The target was a DUF669 domain-containing protein from Dorea longicatena, possibly a single domain of the full protein. The binder was an antibody Fv, made of a VH and a VL chain.

Target sequence: MLLQKLKAGIYTGKIKTYNTRRSNRTGLTYLNLTVTIKANGQKVDFQKSYCLDPGKNMDIIEIMEAVDGVDVDEEADFEKLYNHFFKVSIVYNKLGQPFIAELQVAEDFEVEEEDLF

Starting antibody: VH: EVQLVQSGAEVKKPGESLKISCKGSGYTSTYASFHWVRQAPGQRLEWMGSIITSNGKPAYNQKFKDRFVFSLDTSVSTAYLQISSLKAEDTAVYYCARHGFLLRPYWGQGTTVTVSS VL: DIQMTQSPSSVSASVGDRVTITCSASQGISRFMNWYQQKPGKAPKLLIYHARRLKSGVPSRFSGSGSGTDFTLTISSLQPEDFATYYCQYVFDGIMTFGGGTKLEIK

Structure prediction before any mutation:
Amino acid sequence: MLLQKLKAGIYTGKIKTYNTRRSNRTGLTYLNLTVTIKANGQKVDFQKSYCLDPGKNMDIIEIMEAVDGVDVDEEADFEKLYNHFFKVSIVYNKLGQPFIAELQVAEDFEVEEEDLF
Amino acid sequence: EVQLVQSGAEVKKPGESLKISCKGSGYTSTYASFHWVRQAPGQRLEWMGSIITSNGKPAYNQKFKDRFVFSLDTSVSTAYLQISSLKAEDTAVYYCARHGFLLRPYWGQGTTVTVSS
Amino acid sequence: DIQMTQSPSSVSASVGDRVTITCSASQGISRFMNWYQQKPGKAPKLLIYHARRLKSGVPSRFSGSGSGTDFTLTISSLQPEDFATYYCQYVFDGIMTFGGGTKLEIK
């Protein structure tokens, strides 16, 4: 199956979609990403979520700073995530399932321009 | 535009209580924090603590843990600072400030509190 | 607890001078550093946020630099309205700390 062929490691990826959801139980807001990587000519989608609330948001703050929001306004502009490629770290859990361990904005020189359709 | 409008000046006697309001406008996000800062005459700015907008969880500077209570009324976008058992040393200007995700902080105009015996 | 060491505590300068104010954090704080200007009887006015980002409407003679532990506010050509007290501020994760302030006086 596809999971058995995907090696752990760093892949080039793009953000396919995002949404924000507020937990009714905790009141915390999450940014949910669908991230597409290209492995062996095939695209594979992964989910990654970040808490947006103060005290839990360091990782996503670092990502948004790197997305080139020079004049950051009162509200974060997550649409800018679509303008970048990402280094996507894939690892396996104890059940043998792959997931995103880390997401970092890729520099232009780190990415070959490729169509991820 | 983000605006924070604080309640008016207060003149109090030692042992009394007061409650300062900070009404915010010009934003929609709930993943932010309100901060309370005081400045005694001729002194530097002193952080008192904060309250997270999304869940109302306060954090206090150790110095201000006993007589100071932060609260929110999200239905009217207002943060509150309550001070009990006022002392002469509580004479200061009290500021509220809002710090959002990646957002520049915004400040209220300050509330002058005078505690005279 | 993070402590902010701001220097100098005061500086005397003339209109047209270049002025540099420094702030050092007791530990790495990335770029979670703001700079404020405050005049007597007024609320602090934000100049620079996230170490280097100029707030809209602030003159371009103000600039910020640094990351990690050492940060600098620079005024490239001092104007009469720039005589004030300046504060650095760390803020992250619901916690805030101010430097001791730098009083900028006319020579």

The site on the target centred on a helical stretch from Met58 to Glu65, with a loop from Leu52 to Gly55 before it, an acidic loop from Val70 to Ala76 after it, and strand residues such as Arg22 and Thr29 nearby. All structures and outcomes here were computed, and none was checked by experiment.

Numbering runs sequentially along each chain, without an antibody numbering scheme. Antibody residues carry a VH or VL label, and the others belong to the target. Each round mutated the best design so far, called the parent. The first parent was the starting antibody, which had no reliable predicted placement on the target.

## Round 1: VH Phe101

We begin in CDR-H3, where tryptophan in place of VH Phe101 gave a predicted loss. The mutation enlarged an aromatic side chain, but neither version docked convincingly, so there were no trustworthy contacts to explain the difference. The parent stayed.

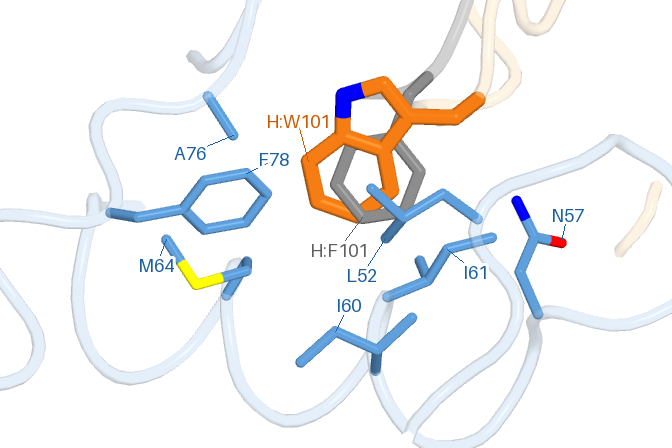
Tryptophan in place of VH Phe101 near target Leu52, Ile60, Met64 and Phe78, with the old side chain gray, the new one orange and target residues blue. Here and below, any dashes link polar atoms that lie close in one sampled model; the discussion ignores those that don't recur across predictions.

## Round 2: VH Tyr31

With lysine in place of VH Tyr31, in CDR-H1, the design ranked lower and was dropped. A broad ring had given way to a flexible, positively charged chain. The placement remained uncertain, and so did the reason for the loss.

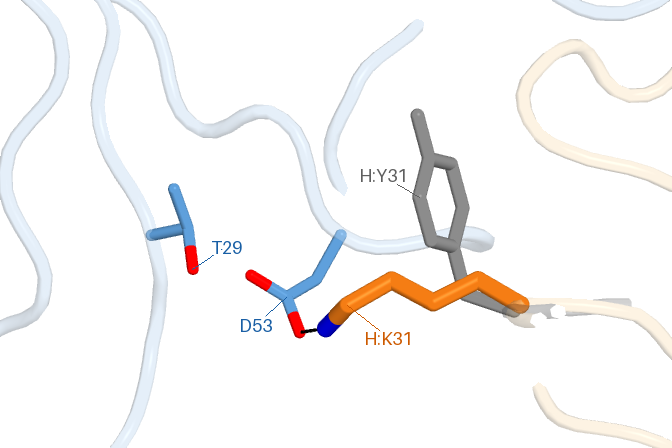
Lysine in place of VH Tyr31 near target Thr29 and Asp53, with the old binder overlaid on the new pose.

## Round 3: VL Asp93

Leucine in place of VL Asp93, in CDR-L3, made a poorer predicted binder. Removing a negative charge might seem sensible against an acidic target, but the antibody still found no dependable position, and the aspartate was kept.

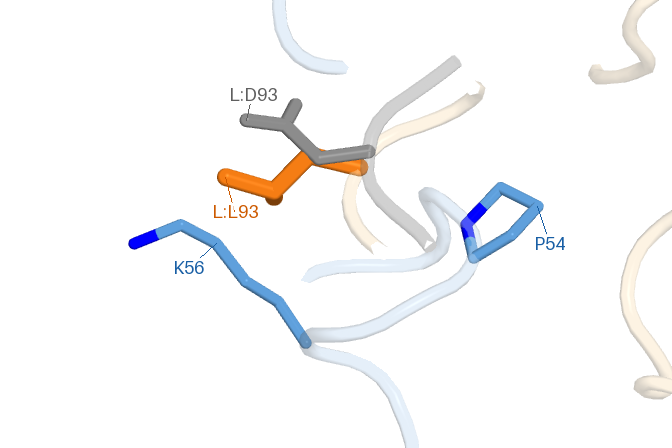
Leucine in place of VL Asp93 near target Pro54 and Lys56, with the old binder superimposed on the new pose.

## Round 4: VH Ser54 and Arg98

Asparagine in place of VH Ser54, in CDR-H2, came with tyrosine in place of VH Arg98, in CDR-H3, and the pair was predicted to diminish binding. Without a credible complex before or after, neither mutation could be singled out. Both were discarded.

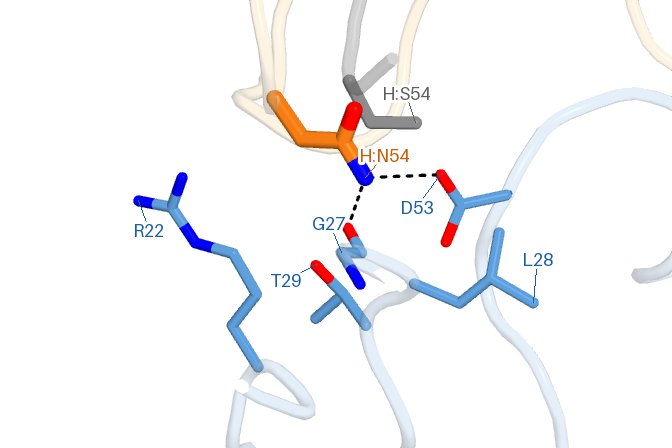
Asparagine in place of VH Ser54, beside target Arg22, Gly27 and Asp53.

## Round 5: VL Arg31 and Phe32

Lysine in place of VL Arg31 and isoleucine in place of VL Phe32, neighbours in CDR-L1, brought a large predicted gain. Where the model had been unsure, it now placed VL Lys31 in a salt bridge with Glu65 and VL Ile32 against Met58.

That chemistry suited the helix, pairing a positive charge with an acid and an aliphatic side chain with methionine. Arginine is also positive and phenylalanine also hydrophobic, so the difference probably lay in shape and fit. The mutations were not tested separately and shared the credit. This design became the parent.

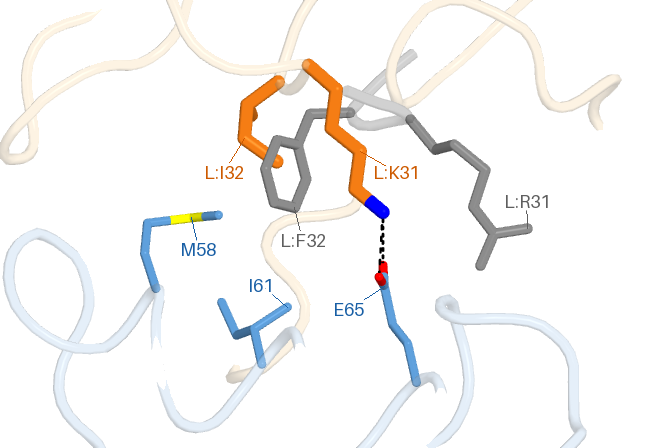
Lysine in place of VL Arg31 and isoleucine in place of VL Phe32, with target Met58, Ile61 and Glu65.

## Round 6: VH Ser29

Putting tyrosine in place of VH Ser29, in CDR-H1, caused a large predicted loss. The serine had formed a hydrogen bond with Glu75, and with tyrosine the whole complex became uncertain again. Losing that bond may have contributed, but no reliable structure remained to show what happened. The mutation was rejected.

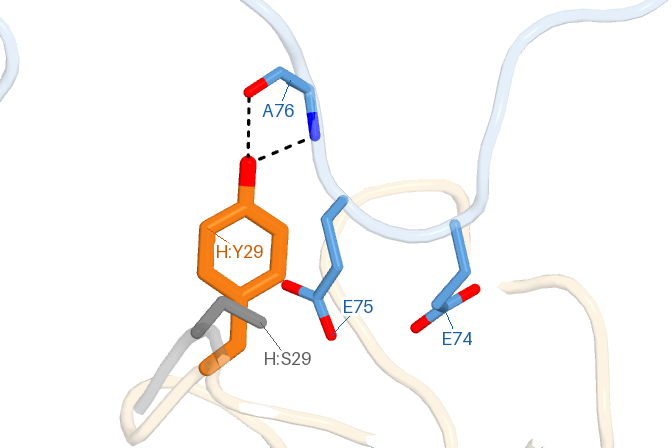
Tyrosine in place of VH Ser29, near target Glu74, Glu75 and Ala76.

## Round 7: VH Gly100

Aspartate in place of VH Gly100, in CDR-H3, was predicted to boost binding. The glycine had made no consistent contact, and the aspartate only grazed Pro54, so the interesting changes lay elsewhere.

VH Leu103 gained contact with Gly55, and VH Ser54 gained a hydrogen bond to the backbone of Gly27. VH Arg104 gave up a salt bridge with Asp73 and came to rest against Val72, while VH Phe101 lost contact with Ile61. Glycine is unusually flexible, so replacing it may have steered the loop into a better overall fit. The aspartate was carried forward.

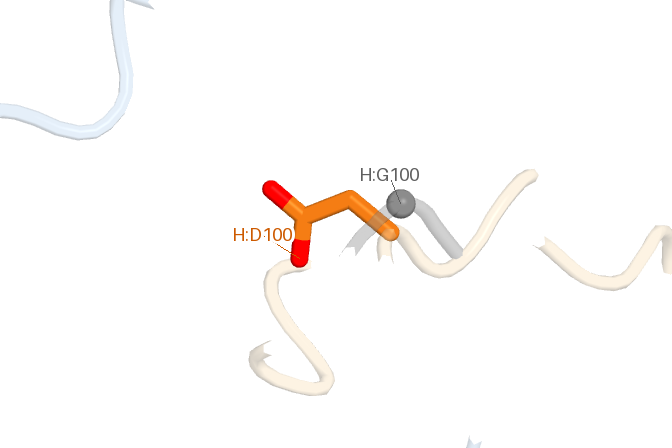
Aspartate in place of VH Gly100, with no target residue near enough to be drawn.

## Round 8: VH Ser54 and VL Ile32

Combining threonine in place of VH Ser54 with lysine in place of VL Ile32 gave a much poorer predicted binder. Like the serine, the threonine hydrogen-bonded to Asp53 and, through its own backbone, to Arg22. It also pressed against Asp53, but lacked the bond to Gly27.

VL Lys32 still lay against Met58, now bringing a charge to a hydrophobic contact. Next door, VL Lys31 lost its salt bridge with Glu65, and a new contact between VL Phe92 and Gly55 evidently did not compensate. A disturbed CDR-L1 was a plausible cause, though the threonine could have contributed. Neither mutation was kept.

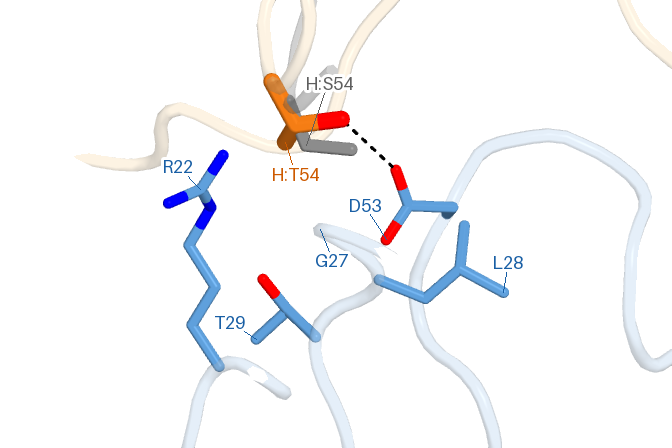
Threonine in place of VH Ser54, with target Arg22, Gly27, Thr29 and Asp53.

## Round 9: VH Ala32 and VL Tyr49

Tyrosine in place of VH Ala32, in CDR-H1, together with lysine in place of VL Tyr49, in the framework, ranked lower. VH Tyr32 merely brushed Pro54, as the alanine had.

VL Tyr49 had rested on Val72, whereas the lysine lay along Val70 and Asp71 and hydrogen-bonded to the Val70 backbone. VL Arg53 also reached Val70, but the salt bridge from VL Lys31 to Glu65 disappeared. The new contacts may have been a poor trade for that bridge and the ring against Val72, although the two mutations could not be separated. The parent was unchanged.

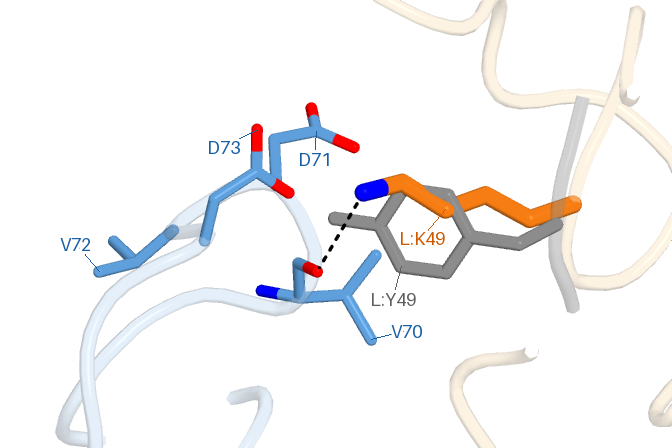
Lysine in place of VL Tyr49, beside the target loop from Val70 to Asp73.

## Round 10: VL Ser30

Threonine in place of VL Ser30, in CDR-L1, left predicted binding essentially unchanged. Both residues sat against Met58, and the extra methyl group apparently added nothing useful. The serine stayed.

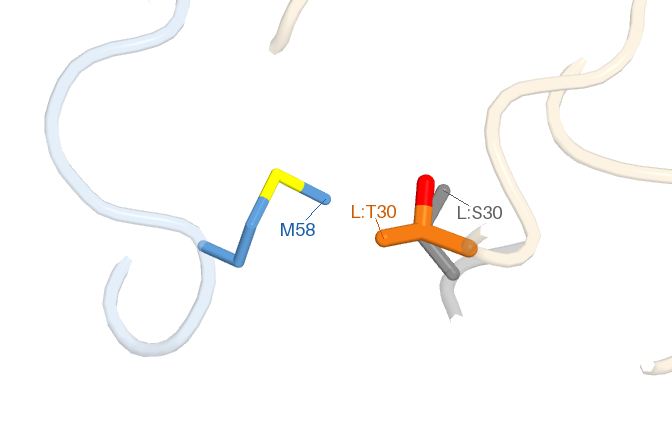
Threonine in place of VL Ser30, next to target Met58.

## Round 11: VH Ser54 and VL Ser56

Threonine in place of VH Ser54, this time with lysine in place of VL Ser56 in CDR-L2, produced a predicted loss. The threonine again kept the bonds to Arg22 and Asp53 and missed the one to Gly27.

VL Ser56 had only skimmed Asp71. The lysine leaned against it and formed a hydrogen bond through its own backbone, but its charge made no salt bridge. Suspicion fell on the threonine, common to two losing designs, though it was never tested alone. This pair was set aside.

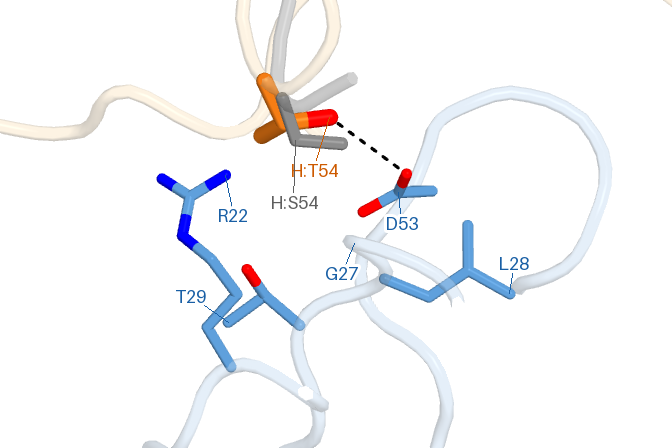
Threonine in place of VH Ser54, among target Arg22, Gly27, Leu28 and Asp53.

## Round 12: VH Asp100 and Leu103

In CDR-H3, serine in place of VH Asp100 and phenylalanine in place of VH Leu103 ranked far lower. The serine, like the aspartate, scarcely reached Pro54. But while the leucine had nestled against Pro54, Gly55 and Ile61, the phenylalanine lay on a different patch, Asp73 through Ala76.

The changes spread. VH Ser33 left Pro54, VH Ser54 lost its bond to Asp53, and VH Arg104 lost its bond to the Glu74 backbone. New contacts joined VH Ile52 to Leu28 and VL Arg53 to Val70. The binder seemed to have shifted, leaving a hydrophobic ring on a largely acidic surface. Either mutation could have driven that, and both were dropped.

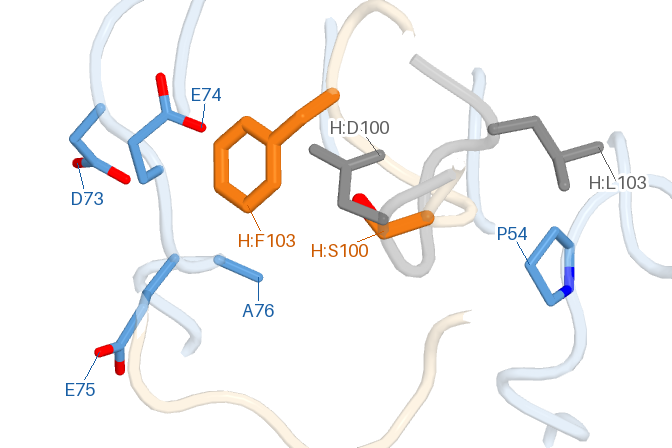
Serine in place of VH Asp100 and phenylalanine in place of VH Leu103, with target Pro54 and Asp73 to Ala76, and the old binder overlaid on the new pose.

## Round 13: VL His50

Arginine in place of VL His50, in CDR-L2, was predicted to diminish binding. The histidine had hydrogen-bonded to Glu65, while the arginine formed a salt bridge with it and lay against both it and Ile61.

Locally that looked attractive, and VH Tyr106 also gained contact with Asp73. However, VL Lys31 lost its own bridge to Glu65, and VH Ser54 its bond to Gly27. The arginine may simply have displaced the lysine from a shared partner. The histidine was retained.

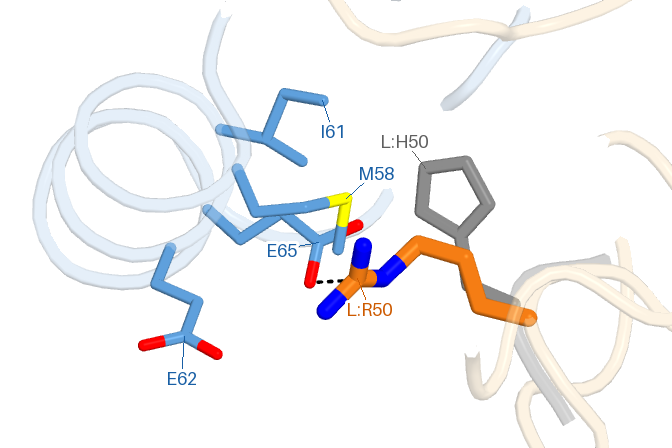
Arginine in place of VL His50, with target Met58, Ile61, Glu62 and Glu65.

## Round 14: VL Ser30

With asparagine in place of VL Ser30, the design ranked about level with the parent and was not adopted. The contact with Met58 persisted, suggesting that this position tolerated several small polar residues. The bond from VH Ser54 to Gly27 vanished at no evident cost, which made it a weak explanation for the earlier losses.

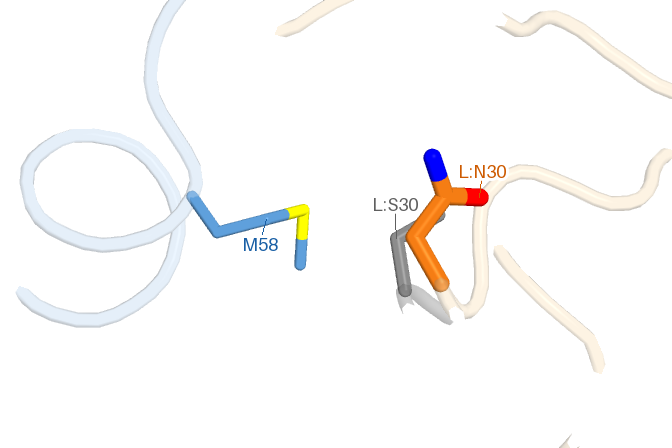
Asparagine in place of VL Ser30, next to target Met58.

## Round 15: VH Ala32

Serine in place of VH Ala32 made no appreciable difference to predicted binding. Both side chains were only marginally in contact with Pro54, and the new hydroxyl found no target partner. Again the bond from VH Ser54 to Gly27 was lost without apparent harm. The parent kept its alanine.

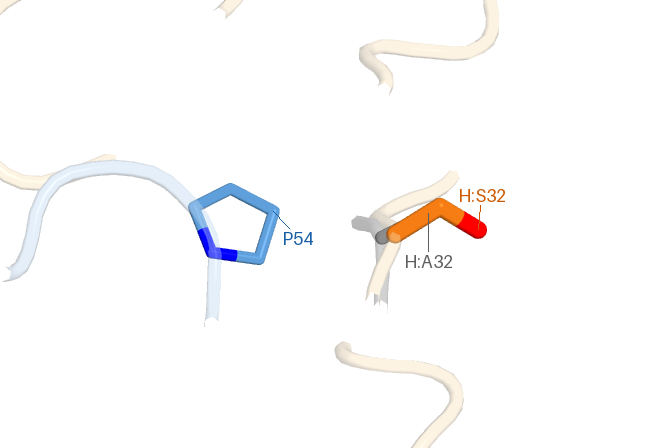
Serine in place of VH Ala32, near target Pro54.

## Round 16: VH Ser29

Tryptophan in place of VH Ser29 made a better predicted binder, and it was kept. In this parent the serine had only a glancing contact with Glu75, and the tryptophan made no lasting contact at all. Elsewhere, VH Tyr106 settled against Asp73 and VH Ser54 released Gly27.

These contacts did not really explain the gain, which may have come from a change in the shape of CDR-H1. Nor could bulk alone explain the loss with tyrosine in round 6, since tryptophan is larger. That earlier parent had still used the serine to bond with Glu75, so the context may have mattered.

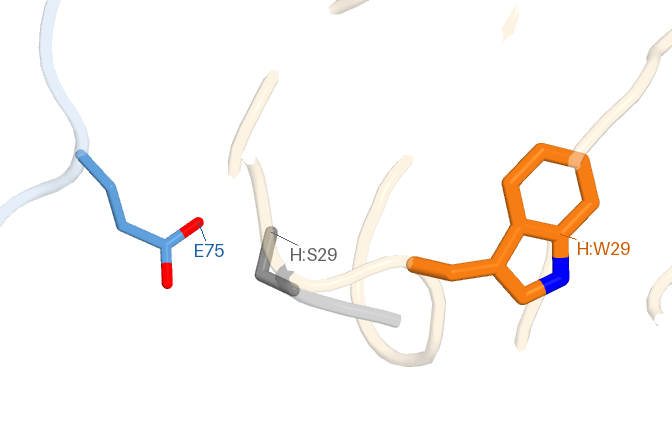
Tryptophan in place of VH Ser29, near target Glu75.

## The resulting antibody

The round 16 design was the best overall, ranking far above the start with a confidently predicted interface. It carried tryptophan in place of VH Ser29, aspartate in place of VH Gly100, lysine in place of VL Arg31 and isoleucine in place of VL Phe32.

Final antibody: VH: EVQLVQSGAEVKKPGESLKISCKGSGYTWTYASFHWVRQAPGQRLEWMGSIITSNGKPAYNQKFKDRFVFSLDTSVSTAYLQISSLKAEDTAVYYCARHDFLLRPYWGQGTTVTVSS VL: DIQMTQSPSSVSASVGDRVTITCSASQGISKIMNWYQQKPGKAPKLLIYHARRLKSGVPSRFSGSGSGTDFTLTISSLQPEDFATYYCQYVFDGIMTFGGGTKLEIK

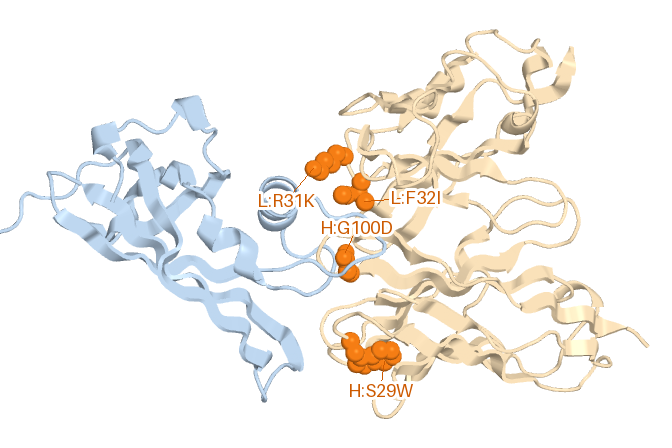
The whole final complex, with the target pale blue, the binder pale orange and the side chains that differ from the start as orange spheres.

## What the target wanted

The predictions favored a hydrophobic CDR-H3 at the centre. VH Phe101 sat among Leu52, Ile60, Met64, Ala76 and Phe78, VH Leu102 met Ile61 and Met64, and VH Leu103 covered Pro54, Gly55 and Ile61. Aspartate at VH 100 and tryptophan at VH 29 appeared to help indirectly.

Along the helix, they favored an aliphatic VL Ile32 against Met58, a positive VL Lys31 bridging Glu62 and Glu65, and VL His50 hydrogen-bonding to Glu65. On the acidic loop, VL Leu46 and VL Tyr49 gave Val72 nonpolar partners, VL Lys55 paired with Asp73, VH Arg104 bonded to the backbone of Asp71 and Glu74, and VH Thr28 bonded to Glu75. Toward the strands, VH Tyr31 rested on Thr29 and Leu52, and a small polar VH Ser54 engaged Arg22 and Asp53.

The predictions disfavored designs with larger rings at VH 101 or 103, lysine at VL 32 or 49, or replacements for VH Ser54, although most of those mutations came paired with another. They also disfavored a competing arginine at VL 50, and every design that broke the bridge from VL Lys31 to Glu65 ranked lower. Even on this acidic site, they favored keeping the established charge pairs and hydrophobic fit over adding more positive charge.